Mutating a nanobody against a DUF3060 domain-containing protein

The target is a DUF3060 domain-containing protein from Pseudomonadaceae.

Target sequence: MPKFPLAGALLALTLAPLAQAEPVSIDGVGLTRDVPCQGQDVAITGSANHIRLTGTCGAVTVYGSEHQVSLEQGGALSVSGIQNQVTAGRVERLEVDTAKNRVQAALEGRAPNHAQLAVSGADHNLELVFKGPAVVNLSGADNQLRWSGSEPLMTVQGVDNRIERQP

Starting nanobody, numbered sequentially along the chain: QVQLQESGGGLVQAGGSLRLSCAASGSTSSIRAMGWYRQAPGKEREFVAGISSDGLTAYADSVKGRFTISRDNDTVYLQMNSLKPEDTAVYYCAAPRGSILLDLSNMDYWGQGTQVTVSS

Predicted starting complex, target first:
């Protein structure tokens, strides 16, 4: 009598492994990378890396020193360490800590959630556009926040922080 | 000018609840955000919770999930649940004039404070 291999192989069009995007990890010194995102998380560590993220990323973490990072869109963006420069087209949440980071971004929450900004540490320079409701918590010293767009609810603690609304 | 008056403080056992109220009076149309601050003996005044006229809310990490701020017209409430001895402080409401910026160093109006004491 014939022994058939499982006809379930005909559905090999079928059960590819779960198609979740694998996280991207970029760890090094002085690397240059272009990464197309399709929902994956990205972690950047080390120093002096030049990273361009296109498309829509998940959570993006920039940790280290002197990184230059751009992304078009993402969920959460975390910038930690010293003298990083990050430009983001649109993110839902932004966290900046430690010192001397420069960040330019548009913040837009995903309904019904508002956008969130948390800044701590010192000497950060932020230029932000709020595209809808947002809550800002800024603490630390000598931070500059220039902002435009929708008015966020802001809480501010610490010393010598400067907050300016732009036209 | 704006006057702020807190009420609802008192003594409660750990795990208990209290509801604070802050009534604003006077030229309140200039009030776009209000906040609760607290000061324990020997400590600096610290942010607890804030609310904007548009209904956005913000909380200090130490109270998230336990405290809820809300507003009804010119009265702001702070529902405090699951109280801990470290919540013991004088609670103040505050508001900046014409701003959504709750900055401890630049508040225009302060209430007199209401004592909250949480016993173990």
């Amino acid at each position: 009598m014939p022994k058939f291999p499982l006809a379930g192989a005909l559905l090999a069009l079928t059960l590819a492994p779960l198609a979740q995007a694998e996280p991207v990890s970029i760890d090094g010194v002085g690397l240059t990378r272009d990464v197309p995102c399709q929902g994956q998380d990205v972690a950047i560590t080390g120093s002096a890396n030049h990273i361009r993220l296109t498309g829509t990323c998940g959570a993006v973490t920039v940790y280290g020193s002197e990184h230059q990072v751009s992304l078009e869109q993402g969920g959460a963006l975390s910038v930690s360490g010293i003298q990083n420069q990050v430009t983001a087209g649109r993110v839902e949440r932004l966290e900046v800590d430690t010192a001397k980071n420069r960040v330019q971004a548009a913040l837009e929450g995903r309904a019904p959630n508002h956008a969130q900004l948390a800044v701590s540490g010192a000497d950060h320079n932020l230029e932000l556009v709020f595209k809808g409701p947002a809550v800002v918590n800024l603490s630390g010293a000598d931070n500059q926040l220039r902002w435009s767009g929708s008015e966020p609810l802001m809480t501010v603690q610490g010393v010598d922080n400067r907050i300016e609304r732009q036209p | 000018q704006v006057q702020l008056q807190e009420s609802g403080g008192g003594l409660v056992q750990a795990g208990g609840s209290l509801r604070l109220s802050c009534a604003a009076s006077g030229s309140t149309s200039s009030i776009r955000a209000m906040g609760w601050y607290r000061q324990a003996p020997g400590k600096e005044r610290e942010f607890v919770a804030g609310i904007s006229s548009d209904g956005l809310t913000a909380y200090a990490d130490s109270v998230k999930g336990r405290f809820t701020i809300s507003r009804d017209n010119d009265t702001v409430y702070l529902q405090m649940n699951s109280l801990k001895p470290e919540d013991t402080a004088v609670y103040y409401c505050a508001a900046p004039r014409g701003s959504i910026l709750l900055d401890l160093s630049n508040m225009d109006y302060w209430g007199q404070g209401t004592q909250v004491t949480v016993s173990s």

All structures and outcomes here are computed predictions that have not been checked by experiment.

1. The pair G50T and L104T is predicted to be very unfavorable for binding compared with the starting design. Binder G50 in CDR2 only grazes target L153, and binder L104 in CDR3 only grazes target V156, yet with both threonines the nanobody cannot be placed reliably. A branched side chain may not fit where glycine sat, but either mutation could be responsible. The starting design remains the current lead.

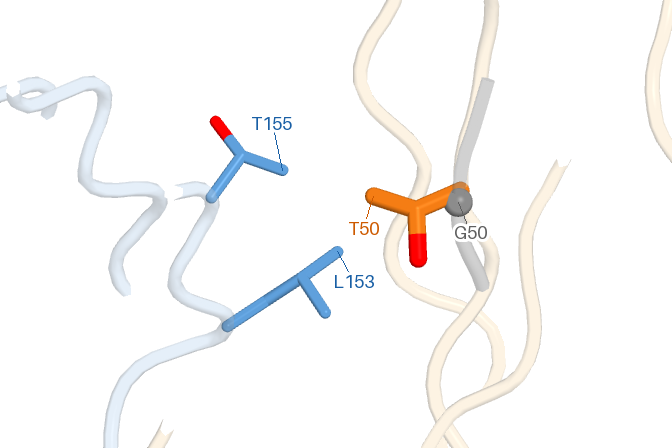
G50T with target L153 and T155, showing the old side chain in gray, the new one in orange and target residues in blue. Throughout, dashed lines are the polar contacts of just the one model drawn; the text counts only contacts that most of the models share.

2. The L104E variant is predicted to be a worse binder than the current lead. Glutamate, like the leucine it replaces, makes only marginal contact with target V156. Elsewhere, binder I100 gains contact with target P152, while binder S52 loses its packing against target L153. A charge beside a nonpolar surface may be unwelcome, though these contacts do not settle the cause. L104 stays.

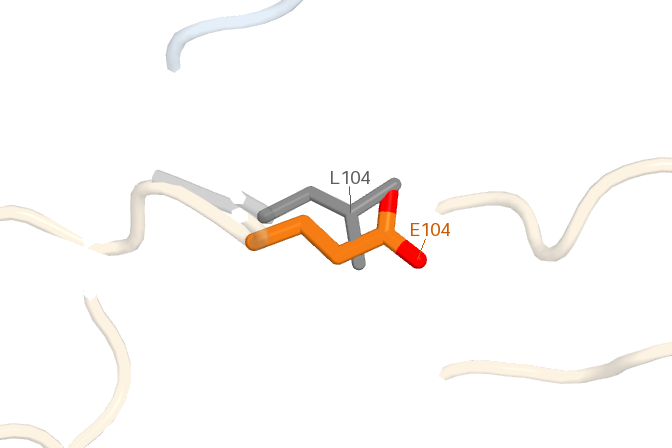
L104E, with no target residue near enough to be drawn.

3. After S52A and T57K, both in CDR2, the modelled interface is plausibly about as stable as before. Alanine rests against target L153 as serine did, suggesting that the hydroxyl is dispensable. Binder position 57 skims target H114, V135 and L153 as either threonine or lysine, so the new charge finds no evident partner. Neither mutation is carried forward.

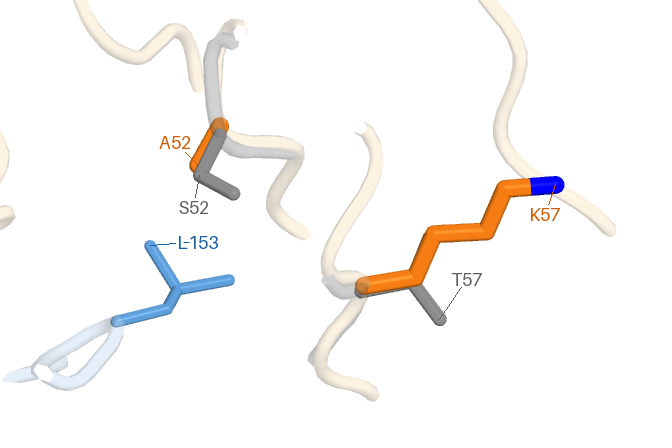
S52A and T57K with target L153.

4. The variant with S52N and D103E shows improved predicted binding. Binder N52 in CDR2 still lies against target L153, and binder E103 in CDR3 still lies against target V156. The new contacts come from binder I100, which now reaches target W147 and P152. The somewhat longer polar side chains may help the loops settle, but the credit cannot be divided between them. Both mutations enter the current lead.

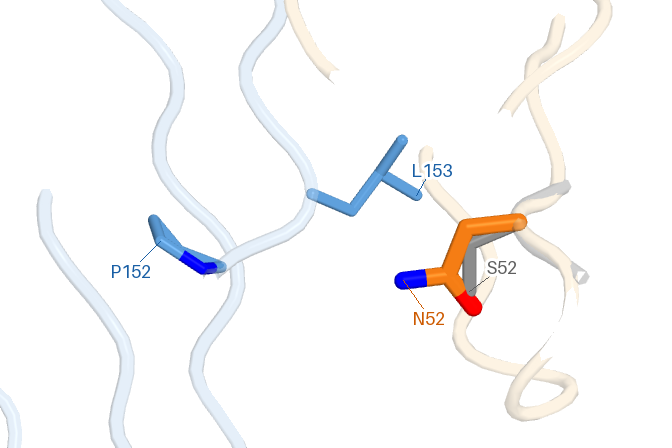
S52N with target P152 and L153.

5. All told, the variant with I51A and L56T is expected to bind far more weakly, and it has no dependable docked position. Both sites are in CDR2. Binder I51 hardly meets target L153, whereas binder L56 covers a largely nonpolar patch of target H114, P133, V135 and L153. Short, polar threonine would probably cover this poorly, although trimming I51 could also loosen the loop. Both mutations are dropped.

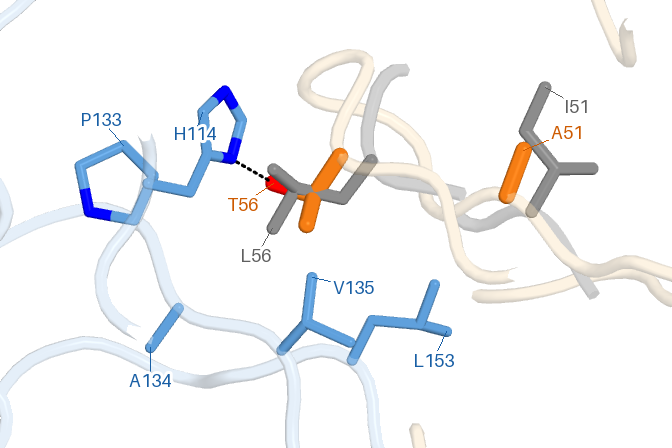
I51A and L56T with target H114, P133, A134, V135 and L153.

6. A33W is predicted to be strongly unfavorable for binding. In the current lead, this CDR1 alanine just brushes target L153, and with tryptophan no convincing complex emerges. The likely explanation is that the indole ring needs more room than the site offers, since a light contact need not mean there is a cavity to fill. A33 is retained.

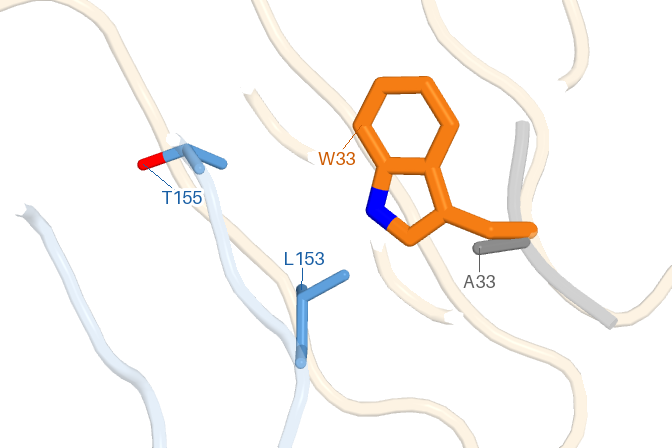
A33W laid onto the earlier design's pose, with target L153 and T155.

7. The G50S variant is modelled as a worse binder than the current lead. Where glycine only grazed target L153, serine forms a hydrogen bond to target T155, but binder L102 loses its packing against L153. Even a small side chain here may disturb the neighboring leucine, at a cost the hydrogen bond does not repay. That would also fit the result for the G50T pair, and glycine stays.

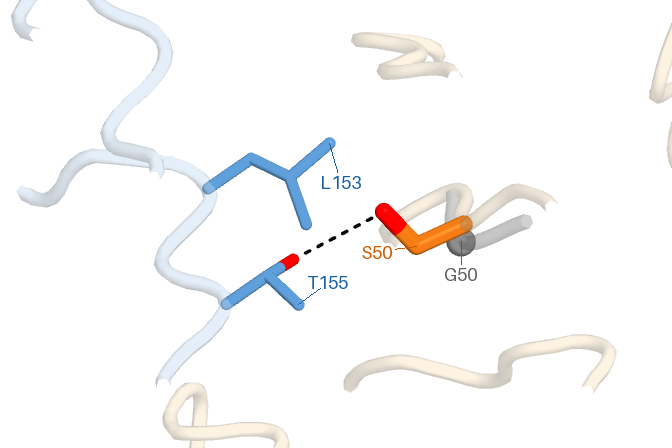
G50S with target L153 and T155.

8. After L56M, the modelled interface is plausibly much less stable. The CDR2 methionine keeps leucine's contacts with target P133, V135 and L153, gives up H114, and adds A134 and P152. These changes alone do not explain so large a drop. Perhaps compact, branched leucine matches the patch better than a flexible chain, or the H114 contact is especially valuable. The current lead keeps L56.

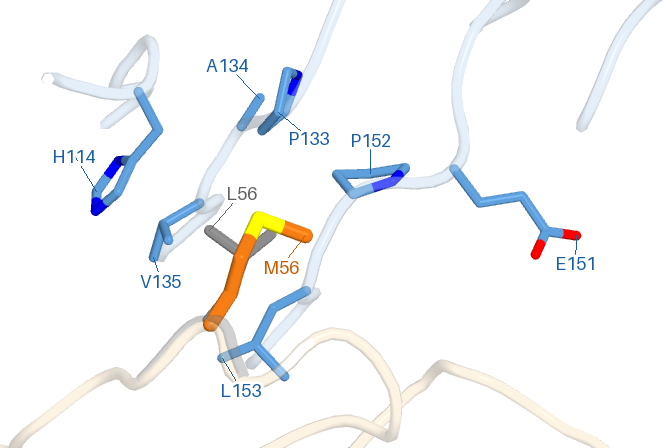
L56M with target H114, P133, A134, V135, E151, P152 and L153.

9. The R32P variant shows greatly reduced predicted binding. Binder R32 in CDR1 forms a salt bridge with target E151, while proline makes no lasting contact with the target. Losing the charge pair is a likely cause, and proline may also distort the loop by restricting its backbone. The mutation is not kept.

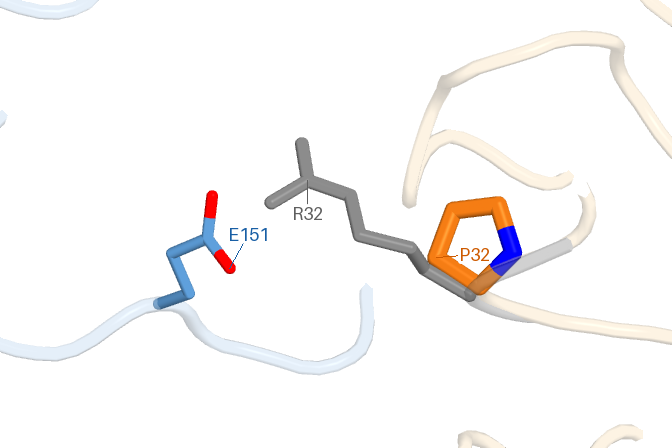
R32P with target E151.

10. Overall, the E103F variant is expected to bind the target far more weakly. Binder E103 in CDR3 leans on target V156, but with phenylalanine the binding arrangement becomes uncertain. Although a hydrophobic ring might seem a good partner for valine, both aspartate and glutamate are accommodated here. The position may therefore need a slimmer side chain whose tip can face water. E103 stays.

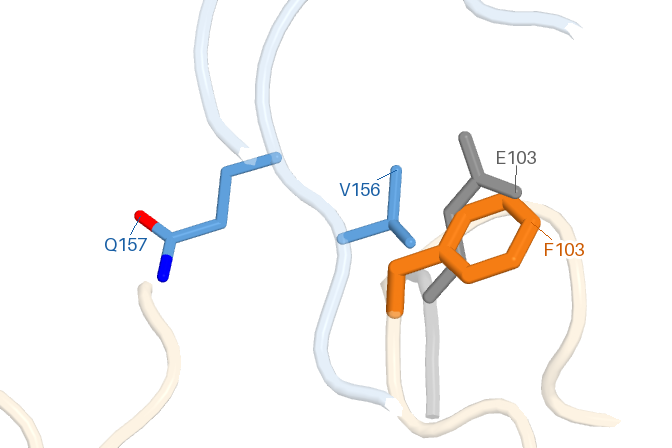
E103F laid onto the earlier design's pose, with target V156 and Q157.

11. N52F is predicted to be highly unfavorable for binding. The CDR2 asparagine sits against target L153, whereas phenylalanine meets target P133 with the nanobody docked differently. Serine, alanine and asparagine all preserve the L153 contact, so the ring is probably too bulky for the original arrangement. The current lead is unchanged.

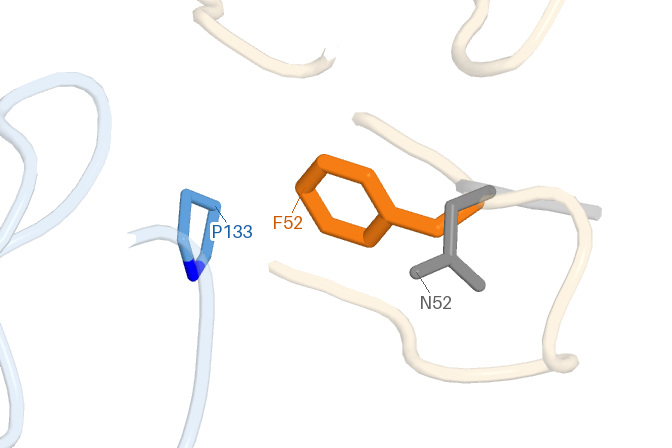
N52F with target P133, showing the old binder laid onto the new pose.

12. The variant with Y59P and L102H is predicted to be a worse binder than the current lead. Binder L102 in CDR3 nestles against target L153 and T155 and makes backbone-to-backbone hydrogen bonds with target M154 and V156. Histidine replaces all this with packing against V156. Binder I100 also leaves target W147, E151 and P152 for V156, while binder L56 gains target A134 and binder S99 hydrogen bonds to target E151. Lost backbone pairing is a plausible cause. Binder position 59 in CDR2 has no persistent target contact either way, but proline there could still strain the fold. Neither mutation is kept.

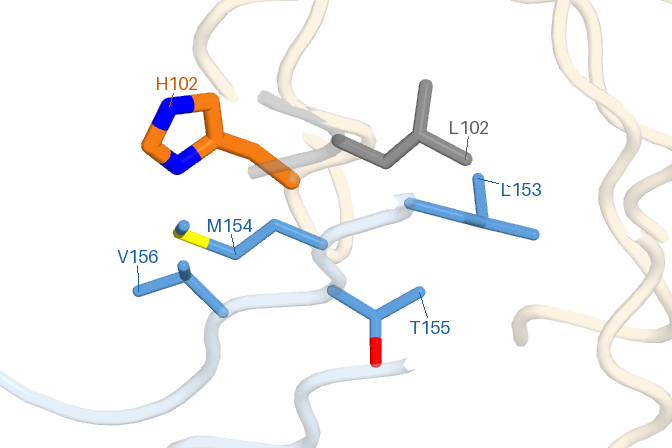
L102H with target L153, M154, T155 and V156.

13. After I51M, the modelled interface is plausibly about as stable as before. Isoleucine and methionine both make only glancing contact with target L153. This CDR2 position seems to contribute little directly and to tolerate another hydrophobic residue of similar size. With no clear gain, I51 stays.

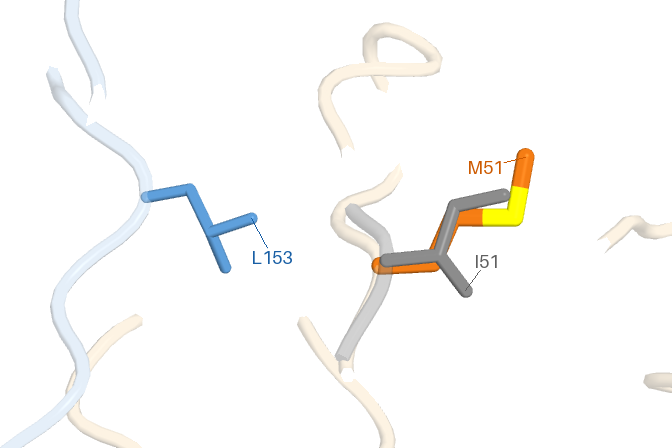
I51M with target L153.

14. The variant with R32K and A58M shows sharply reduced predicted binding, with no trustworthy placement on the target. In the current lead, binder R32 in CDR1 pairs with target E151, and binder A58 in CDR2 fits against target L153. Lysine keeps the charge but lacks arginine's reach and hydrogen-bonding geometry, while methionine may crowd the space alanine occupies. Either could explain the loss, and both are discarded.

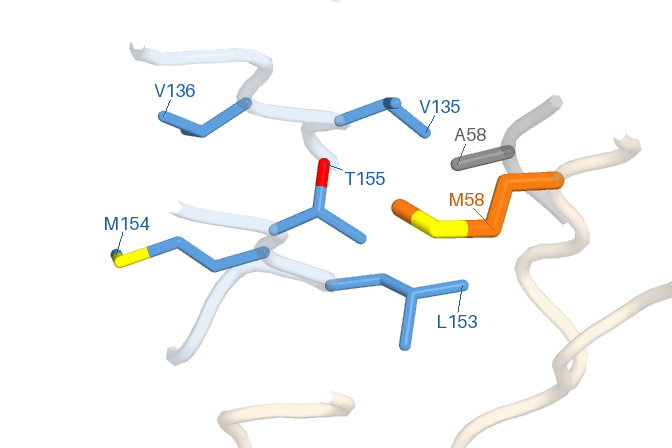
A58M with target V135, V136, L153, M154 and T155.

15. All told, the I100G variant is predicted to bind the target more strongly. Removing this CDR3 side chain gives up packing against target W147, E151 and P152. However, the backbone-to-backbone hydrogen bond with target M154 survives, and the glycine backbone gains a hydrogen bond to E151. Glycine's small size and flexibility may let the loop lie more comfortably along the target, outweighing the lost packing. I100G joins the current lead.

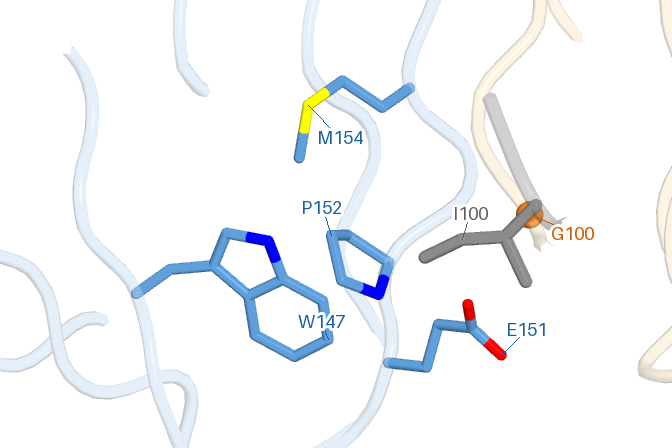
I100G with target W147, E151, P152 and M154.

The best design overall carries S52N, D103E and I100G. It is predicted to bind far better than the starting nanobody, and its interface is modelled with confidence.

Final sequence: QVQLQESGGGLVQAGGSLRLSCAASGSTSSIRAMGWYRQAPGKEREFVAGINSDGLTAYADSVKGRFTISRDNDTVYLQMNSLKPEDTAVYYCAAPRGSGLLELSNMDYWGQGTQVTVSS

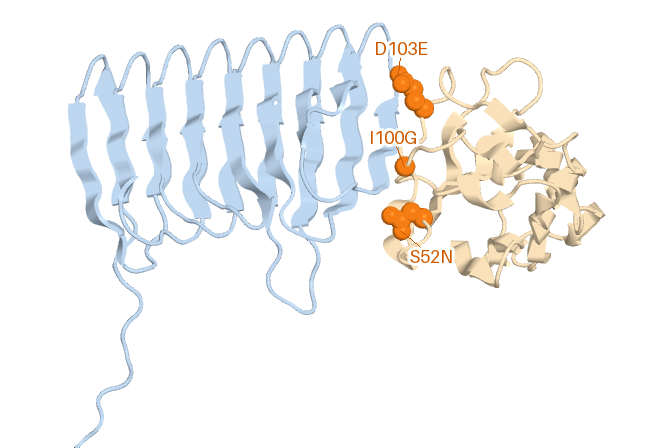
The whole final complex, with the target in pale blue, the binder in pale orange and the side chains that differ from the start as orange spheres.

Against this target, the predictions favor a binder whose CDR3 backbone pairs with the target strand around L153 to V156. Binder G100 and L102 supply the hydrogen bonds to that strand, and glycine is preferred to isoleucine at position 100. Two binder leucines add nonpolar packing: L101 against target M154, V156 and I163, and L102 against target L153 and T155. Binder E103 rests on target V156, and framework F47 on target T155. The roles of F47 and L101 are inferred from contacts alone, as neither is mutated.

Around this core, the predictions favor leucine at binder position 56 for the target patch of H114, P133, V135 and L153, and a modest side chain such as asparagine at binder position 52. They also favor keeping binder R32 paired with target E151, even though it lies near the like charge of target R165. The benefit of N52 and E103 is seen only as a pair.

The predictions argue against aromatic bulk at binder positions 33, 52 and 103, added side chains at 50, proline at 32, methionine at 56 and glutamate at 104. Extra contacts do not reliably help here, and the favored designs appear to be those that preserve backbone pairing without crowding target L153.